The starting design is a 92-residue minibinder that lays two helices against a mostly helical face of its target, a BetI-type transcriptional repressor C-terminal domain-containing protein from Actinomycetes.

Target sequence: MAAILDVLDALSRDAADPSASGMLVELLRRVGDDEELVAVVERTTSVLRKGLAELISRGITGGSIDPDLDATEAATWLLAVVDATYLNARPGHSPHIELHRTVLGYLSPPRAPREEDHG

Starting binder: SNPGKEARIAELEAQIAEYKKPLATLVGKLDKPEDELEEYLDELANGDGPSIEKAKKNFKKAYAAYSAKLQAYLPLSGKLAEKKREIAELRS

Modelled complex:
């Protein structure tokens, strides 16, 4: 769990900059017209996804992560959550607290009520 | 063909040529943090506390450098794309 958060903190570091959403939009625009850039970014993202999936798999085996998750699908979703921190960038906003709460809530094993709750 | 359009296209092509060298240099210098992430994963599985912390710091530094160079690259790539679009408009 801690290592996953450390990786995601590194990936979201620049999301604290108010210009982060513009940077992400510009990157997405280049998908259609800068093949060399896209190849580098896609390869880097693929390695990051595989690394996150490995860490998630270790957490599933160790019992700290929800065993119902698919490690690769979960890693893909976490990268999308990092992108959301860039889109949500604005002055006076710290995305890292919200990122950690979202990720910990998503990865943690579900907790069921132990008894019927009538009130 | 319109001689004014051809002159503008030639001007834009010259400007594109001036951008190509800085862009090629920047894209070639994008530090890619793949090796540092793989080392971090290896140290998490096999290393001790100091080795894990070192690999973590190396990965964070490598990714920050990659991100900063990407930020420097993107505006230049965007300006190149604008010039290519104008050429396409003039030729349509």
């Amino acid at each position: 769990m801690a290592a996953i958060l450390d990786v995601l903190d590194a990936l979201s570091r620049d999301a604290a900059d108010p210009s982060a959403s513009g940077m992400l939009v510009e990157l997405l625009r280049r998908v259609g017209d800068d093949e060399e850039l896209v190849a580098v970014v896609e390869r880097t993202t693929s390695v990051l996804r595989k690394g996150l999936a490995e860490l998630i798999s270790r957490g599933i085996t160790g019992g700290s992560i929800d065993p119902d998750l698919d490690a690769t699908e979960a890693a893909t979703w976490l990268l999308a959550v990092v992108d959301a921190t860039y889109l949500n960038a604005r002055p006076g906003h710290s995305p890292h607290i919200e990122l950690h709460r979202t990720v910990l809530g998503y990865l943690s094993p579900p907790r069921a009520p132990r008894e019927e709750d009538h009130g | 063909s319109n001689p004014g359009k051809e002159a503008r296209i030639a001007e834009l092509e010259a400007q594109i040529a001036e951008y190509k060298k800085p862009l090629a240099t920047l894209v070639g210098k994008l530090d890619k943090p793949e090796d540092e992430l793989e080392e971090y994963l290896d140290e998490l599985a096999n290393g001790d506390g100091p080795s894990i912390e070192k690999a973590k710091k190396n990965f964070k530094k490598a990714y920050a450098a990659y991100s900063a160079k990407l930020q420097a690259y993107l505006p230049l790539s965007g300006k190149l794309a604008e010039k290519k679009r104008e050429i396409a408009e003039l030729r349509s």

The binder's first helix runs along target V40, R43, T44 and V47. Its second covers target V7, A10 and L11, then reaches R30 and D34. Every structure and binding effect here is computed, not measured. Each mutant is compared with the parent sequence, meaning the best design so far.

Does F59Y make the binder hold its target better? No, predicted binding is far worse. Binder F59, on the second helix, nestles against target V7, A10 and L48, whereas tyrosine keeps only A10. The added hydroxyl probably fits poorly among these nonpolar side chains.

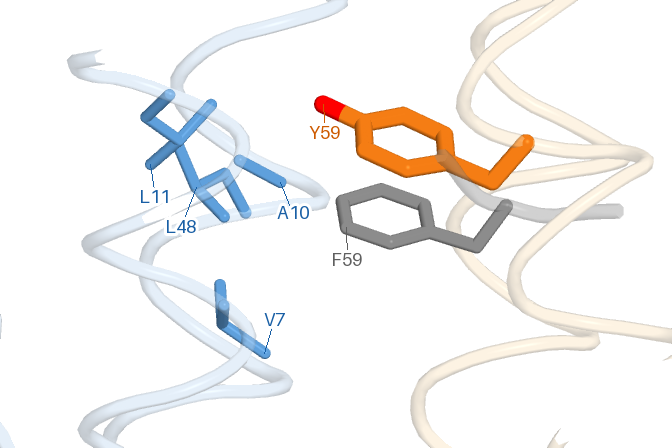
F59Y, with the old side chain in gray, the new one in orange, and target V7, A10, L11 and L48 in blue. Only one of the repeated predictions is pictured each time, with dashes for its possible hydrogen bonds; the discussion ignores those that don't recur across predictions.

Is the binder better or worse with Y63D? Worse, by prediction. One turn along the same helix, aspartate trades the ring's contacts with target A10 and L11 for a salt bridge to R13, and binder F59 loses target L48. The charge pair apparently cannot repay the lost nonpolar packing.

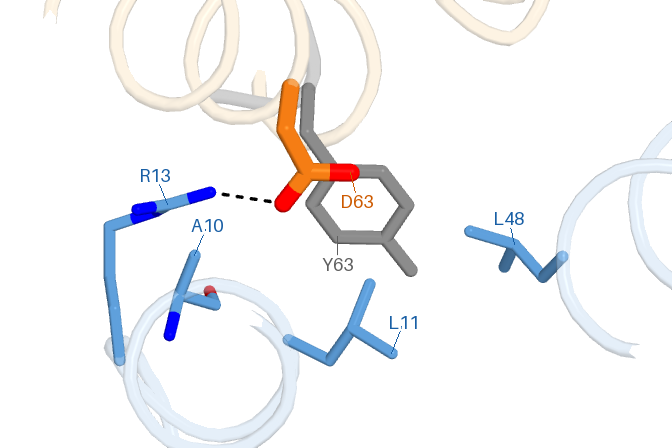
Y63D beside target A10, L11, R13 and L48.

What should we expect E38R to do to binding strength? Probably nothing. The first-helix glutamate only grazes target V47, and arginine forms a salt bridge with target E54. Such pairs often gain little when water competes for both charges.

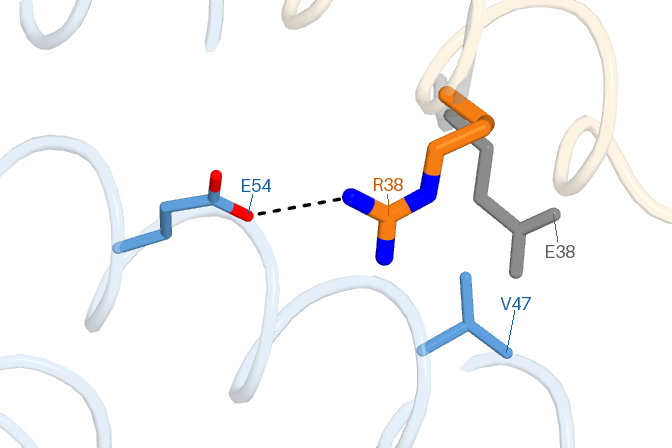
E38R with target V47 and E54.

Does E38Q damage binding? It doesn't; predicted binding is stable. Glutamine removes the charge and finds no lasting partner, suggesting that the glancing contact with target V47 matters little.

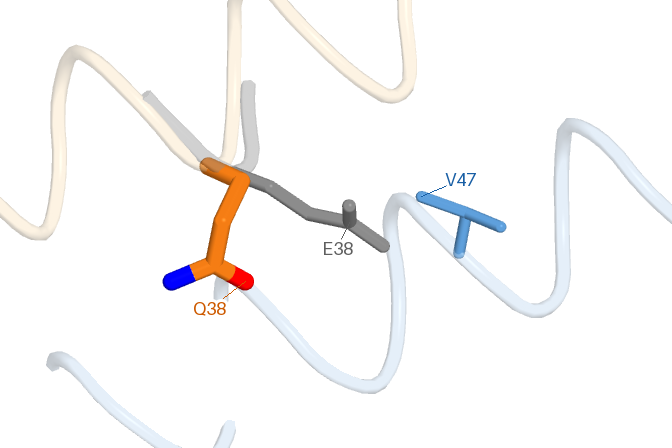
E38Q near target V47.

Does Y63I tend to improve or spoil binding? In the model it seems to do neither. Isoleucine still covers target A10 and L11. Set beside the aspartate result, this suggests that the position needs nonpolar bulk but can do without a ring.

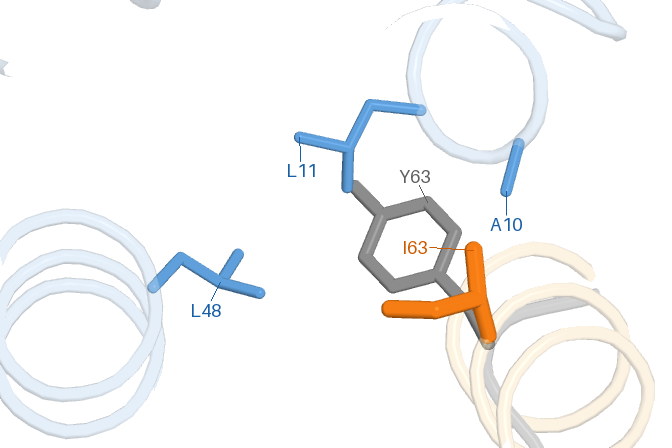
Y63I with target A10, L11 and L48.

Does S77H give a tighter binder? No, it is predicted to bind worse. The second-helix serine rests against target R30 and hydrogen-bonds to D34. Histidine bonds to both, but binder Y73 loses its packing against target D34. The larger ring may crowd a spot that suits serine.

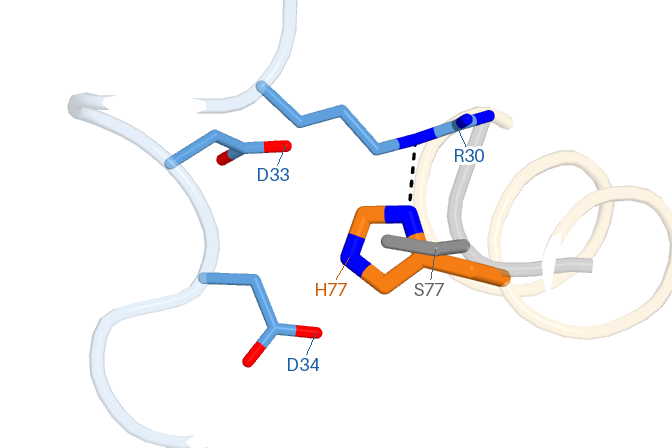
S77H among target R30, D33 and D34.

Does Q71A make a better or a worse binder? Neither; the prediction stays comparable. Alanine gives up a hydrogen bond from the second helix to target D14 and most of the contact with target M23, so these seem dispensable.

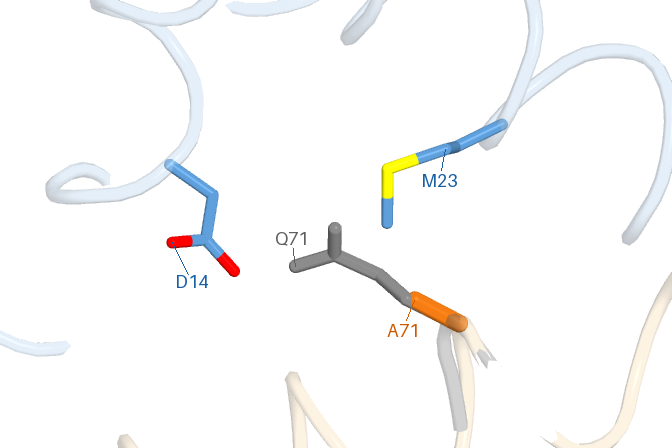
Q71A with target D14 and M23.

What is E39Q expected to do to binding, if anything? Probably strengthen it. Neither side chain at this first-helix position stays in touch with the target. Nearby, binder D31 gains a salt bridge to target R43 and binder L41 reaches target V7 and V47, while binder K32, P33 and L37 lose contacts. The same bridge appears with Y63D and Q71A, so the contacts offer no clear explanation. E39Q joins the parent sequence.

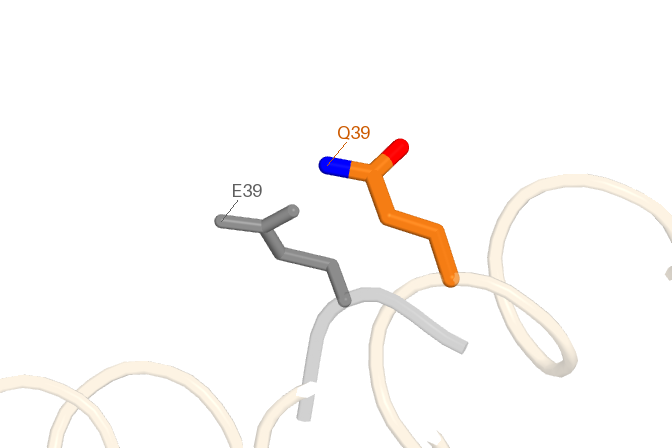
E39Q, with no target residue close enough to draw.

Does S67N harm the interaction? It doesn't; computed binding holds steady. Asparagine preserves serine's hydrogen bond to target D14. Binder Q71, a turn away, loses its own bond to that aspartate, again at no apparent cost.

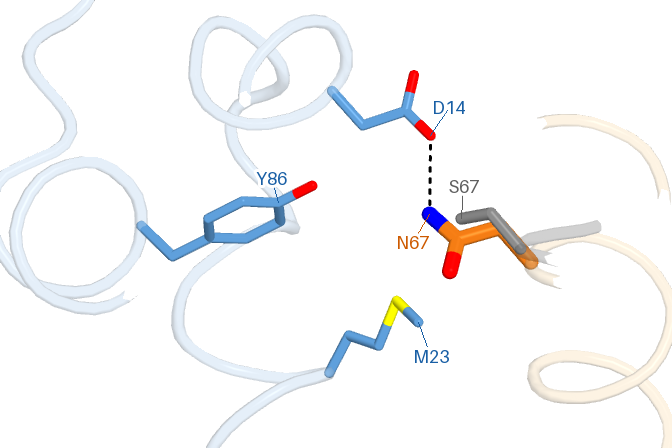
S67N with target D14, M23 and Y86.

Does L23M+K83N help or hinder binding? It helps, according to the prediction. Neither original residue has a lasting target contact. The new first-helix methionine just brushes target D34, while N83 on the second helix stays clear. Elsewhere, binder L74 gains packing against target M23, and binder S77 against target R30. The benefit may be indirect, and neither substitution can be credited alone. Both enter the parent sequence.

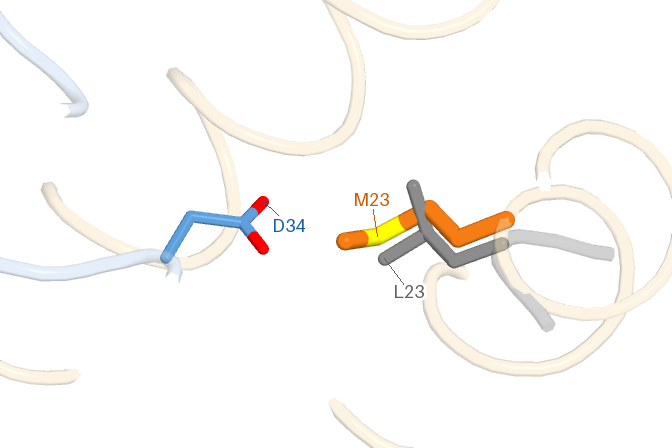
L23M near target D34.

Does L74H improve the binder's grip? No, predicted binding stays about the same. The second-helix leucine touches target M23, E26 and L27. Histidine keeps the first two, although binder S77 loses its packing against target R30. The ring may be bulky enough to stand in at this partly polar patch.

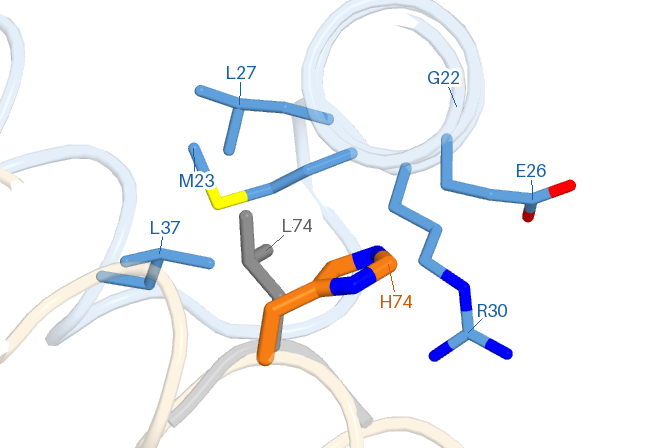
L74H with target residues including M23, E26, L27 and R30.

Is Q71A better or worse on the updated parent sequence? Neither; modelled binding is again comparable. The hydrogen bond to target D14 goes, along with the contact to target A20 and most of that to M23. This glutamine seems to contribute less than its contacts suggest.

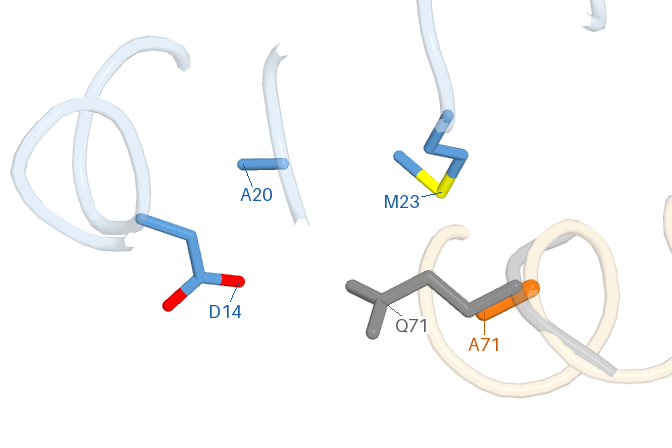
Q71A beside target D14, A20 and M23.

What would we expect N46Y+L74A to do to binding? Probably weaken it. Tyrosine loses the first-helix asparagine's hydrogen bond to target R58, and alanine keeps target L27 but lets go of M23 and E26. Binder D31 also loses its bridge to target R43, though the first helix gains some packing elsewhere. Either substitution, or both, could be responsible.

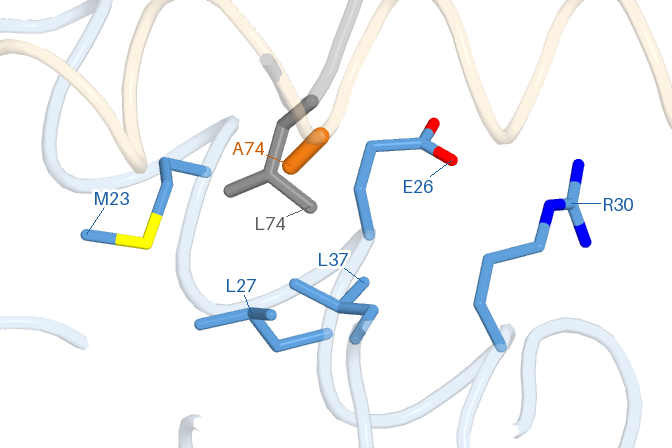
L74A with target M23, E26, L27, R30 and L37.

Does Q71D hurt binding? It doesn't; the prediction is essentially unchanged. Aspartate drops the hydrogen bond to target D14 and only skims target M23. Even a negative charge near that acidic target residue appears tolerable.

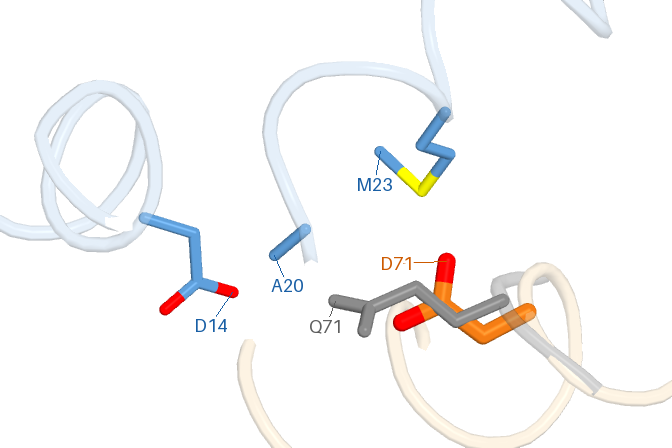
Q71D with target D14, A20 and M23.

Does P33M tend to improve or spoil binding? It tends to improve it in the model. In the parent sequence, this first-helix proline has no persistent target contact, whereas methionine lies against target V47 and L48. The binder also shifts: its K20 and M23 meet target E36, with K20 forming a salt bridge, while its E34 loses packing against target R43 and T44. Covering the nonpolar patch plausibly helps, as might removing a proline from a helix. P33M is carried forward.

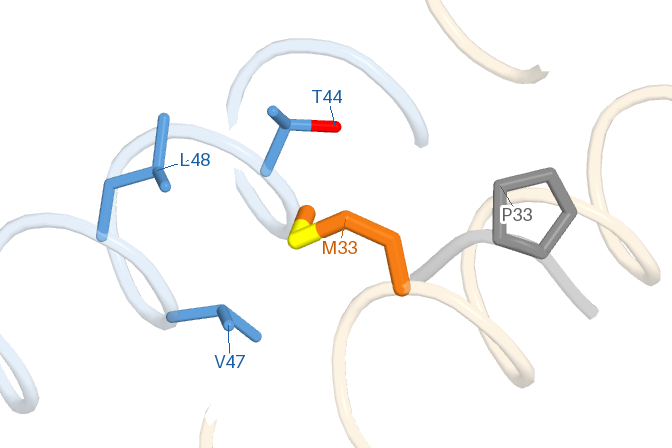
P33M with target T44, V47 and L48.

Does L30Q+A45Q make binding stronger? No, it is predicted to stay about the same. On the first helix, L30 leans on target R43 and T44. Its replacement touches V40 and R43 and hydrogen-bonds to T44 and the V40 backbone. Binder Q45 meets target R58 more fully than alanine does. However, binder M33 leaves target V47 and L48 for T44, so gains and losses may cancel.

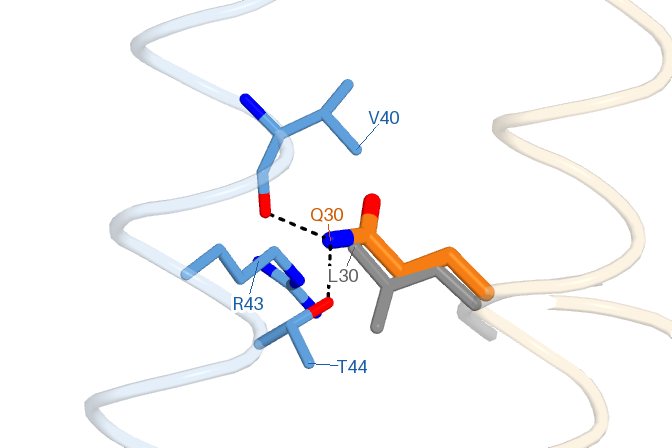
L30Q with target V40, R43 and T44.

Does V27A leave us with a better or a worse binder? Neither; computed binding is comparable. The first-helix valine only grazes target V40 and R43, and alanine still brushes R43, so there is probably little to lose.

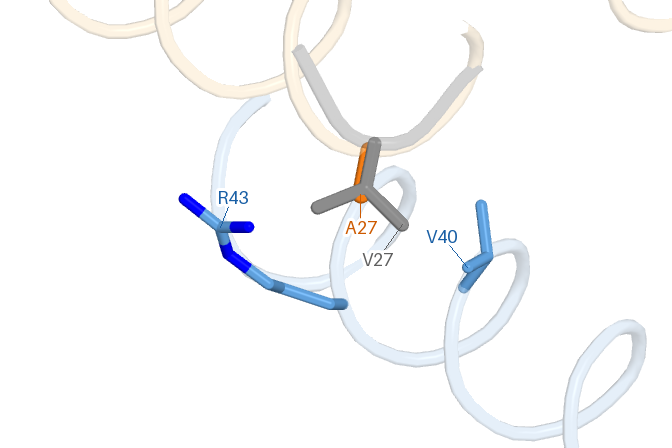
V27A near target V40 and R43.

The best design overall is L23M+P33M+E39Q+K83N, which is predicted to bind far better than the starting design, with a confidently modelled interface.

Final binder: SNPGKEARIAELEAQIAEYKKPMATLVGKLDKMEDELEQYLDELANGDGPSIEKAKKNFKKAYAAYSAKLQAYLPLSGKLAENKREIAELRS

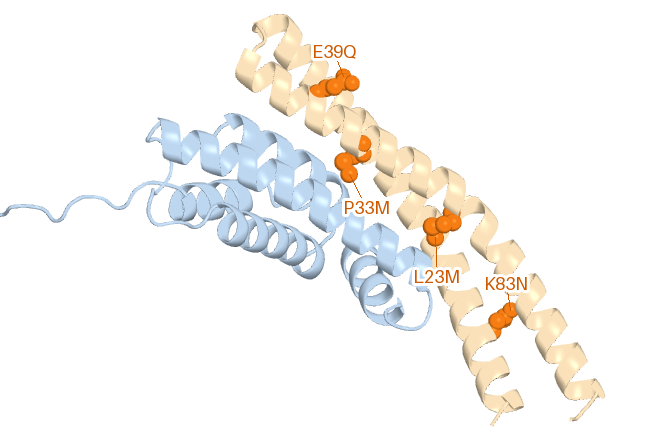
The final complex, with the target in pale blue, the binder in pale orange, and side chains that differ from the start as orange spheres.

For this target, the predictions favor nonpolar side chains over two helical patches. Target V7, A10 and L11 suit phenylalanine at binder position 59 and a bulky residue such as tyrosine or isoleucine at 63. Target V47 and L48 suit methionine at binder position 33, with binder L30, L37 and L41 lining the same target helix. Polar contacts surround these patches: binder K20 pairs with target E36, binder D31 and E34 with target R43, and binder K56 with target D6, while binder Y73 and the small S77 hydrogen-bond to target D34.

The predictions also favor keeping binder Q39 and the M23 and N83 pair, despite their scant direct contact when introduced. Binder positions 27, 38, 67 and 71 tolerate the substitutions tried, and an extra salt bridge or hydrogen bond is no guarantee of a gain. The changes to avoid are a ring hydroxyl at 59, aspartate at 63, histidine at 77, and the combination of tyrosine at 46 with alanine at 74.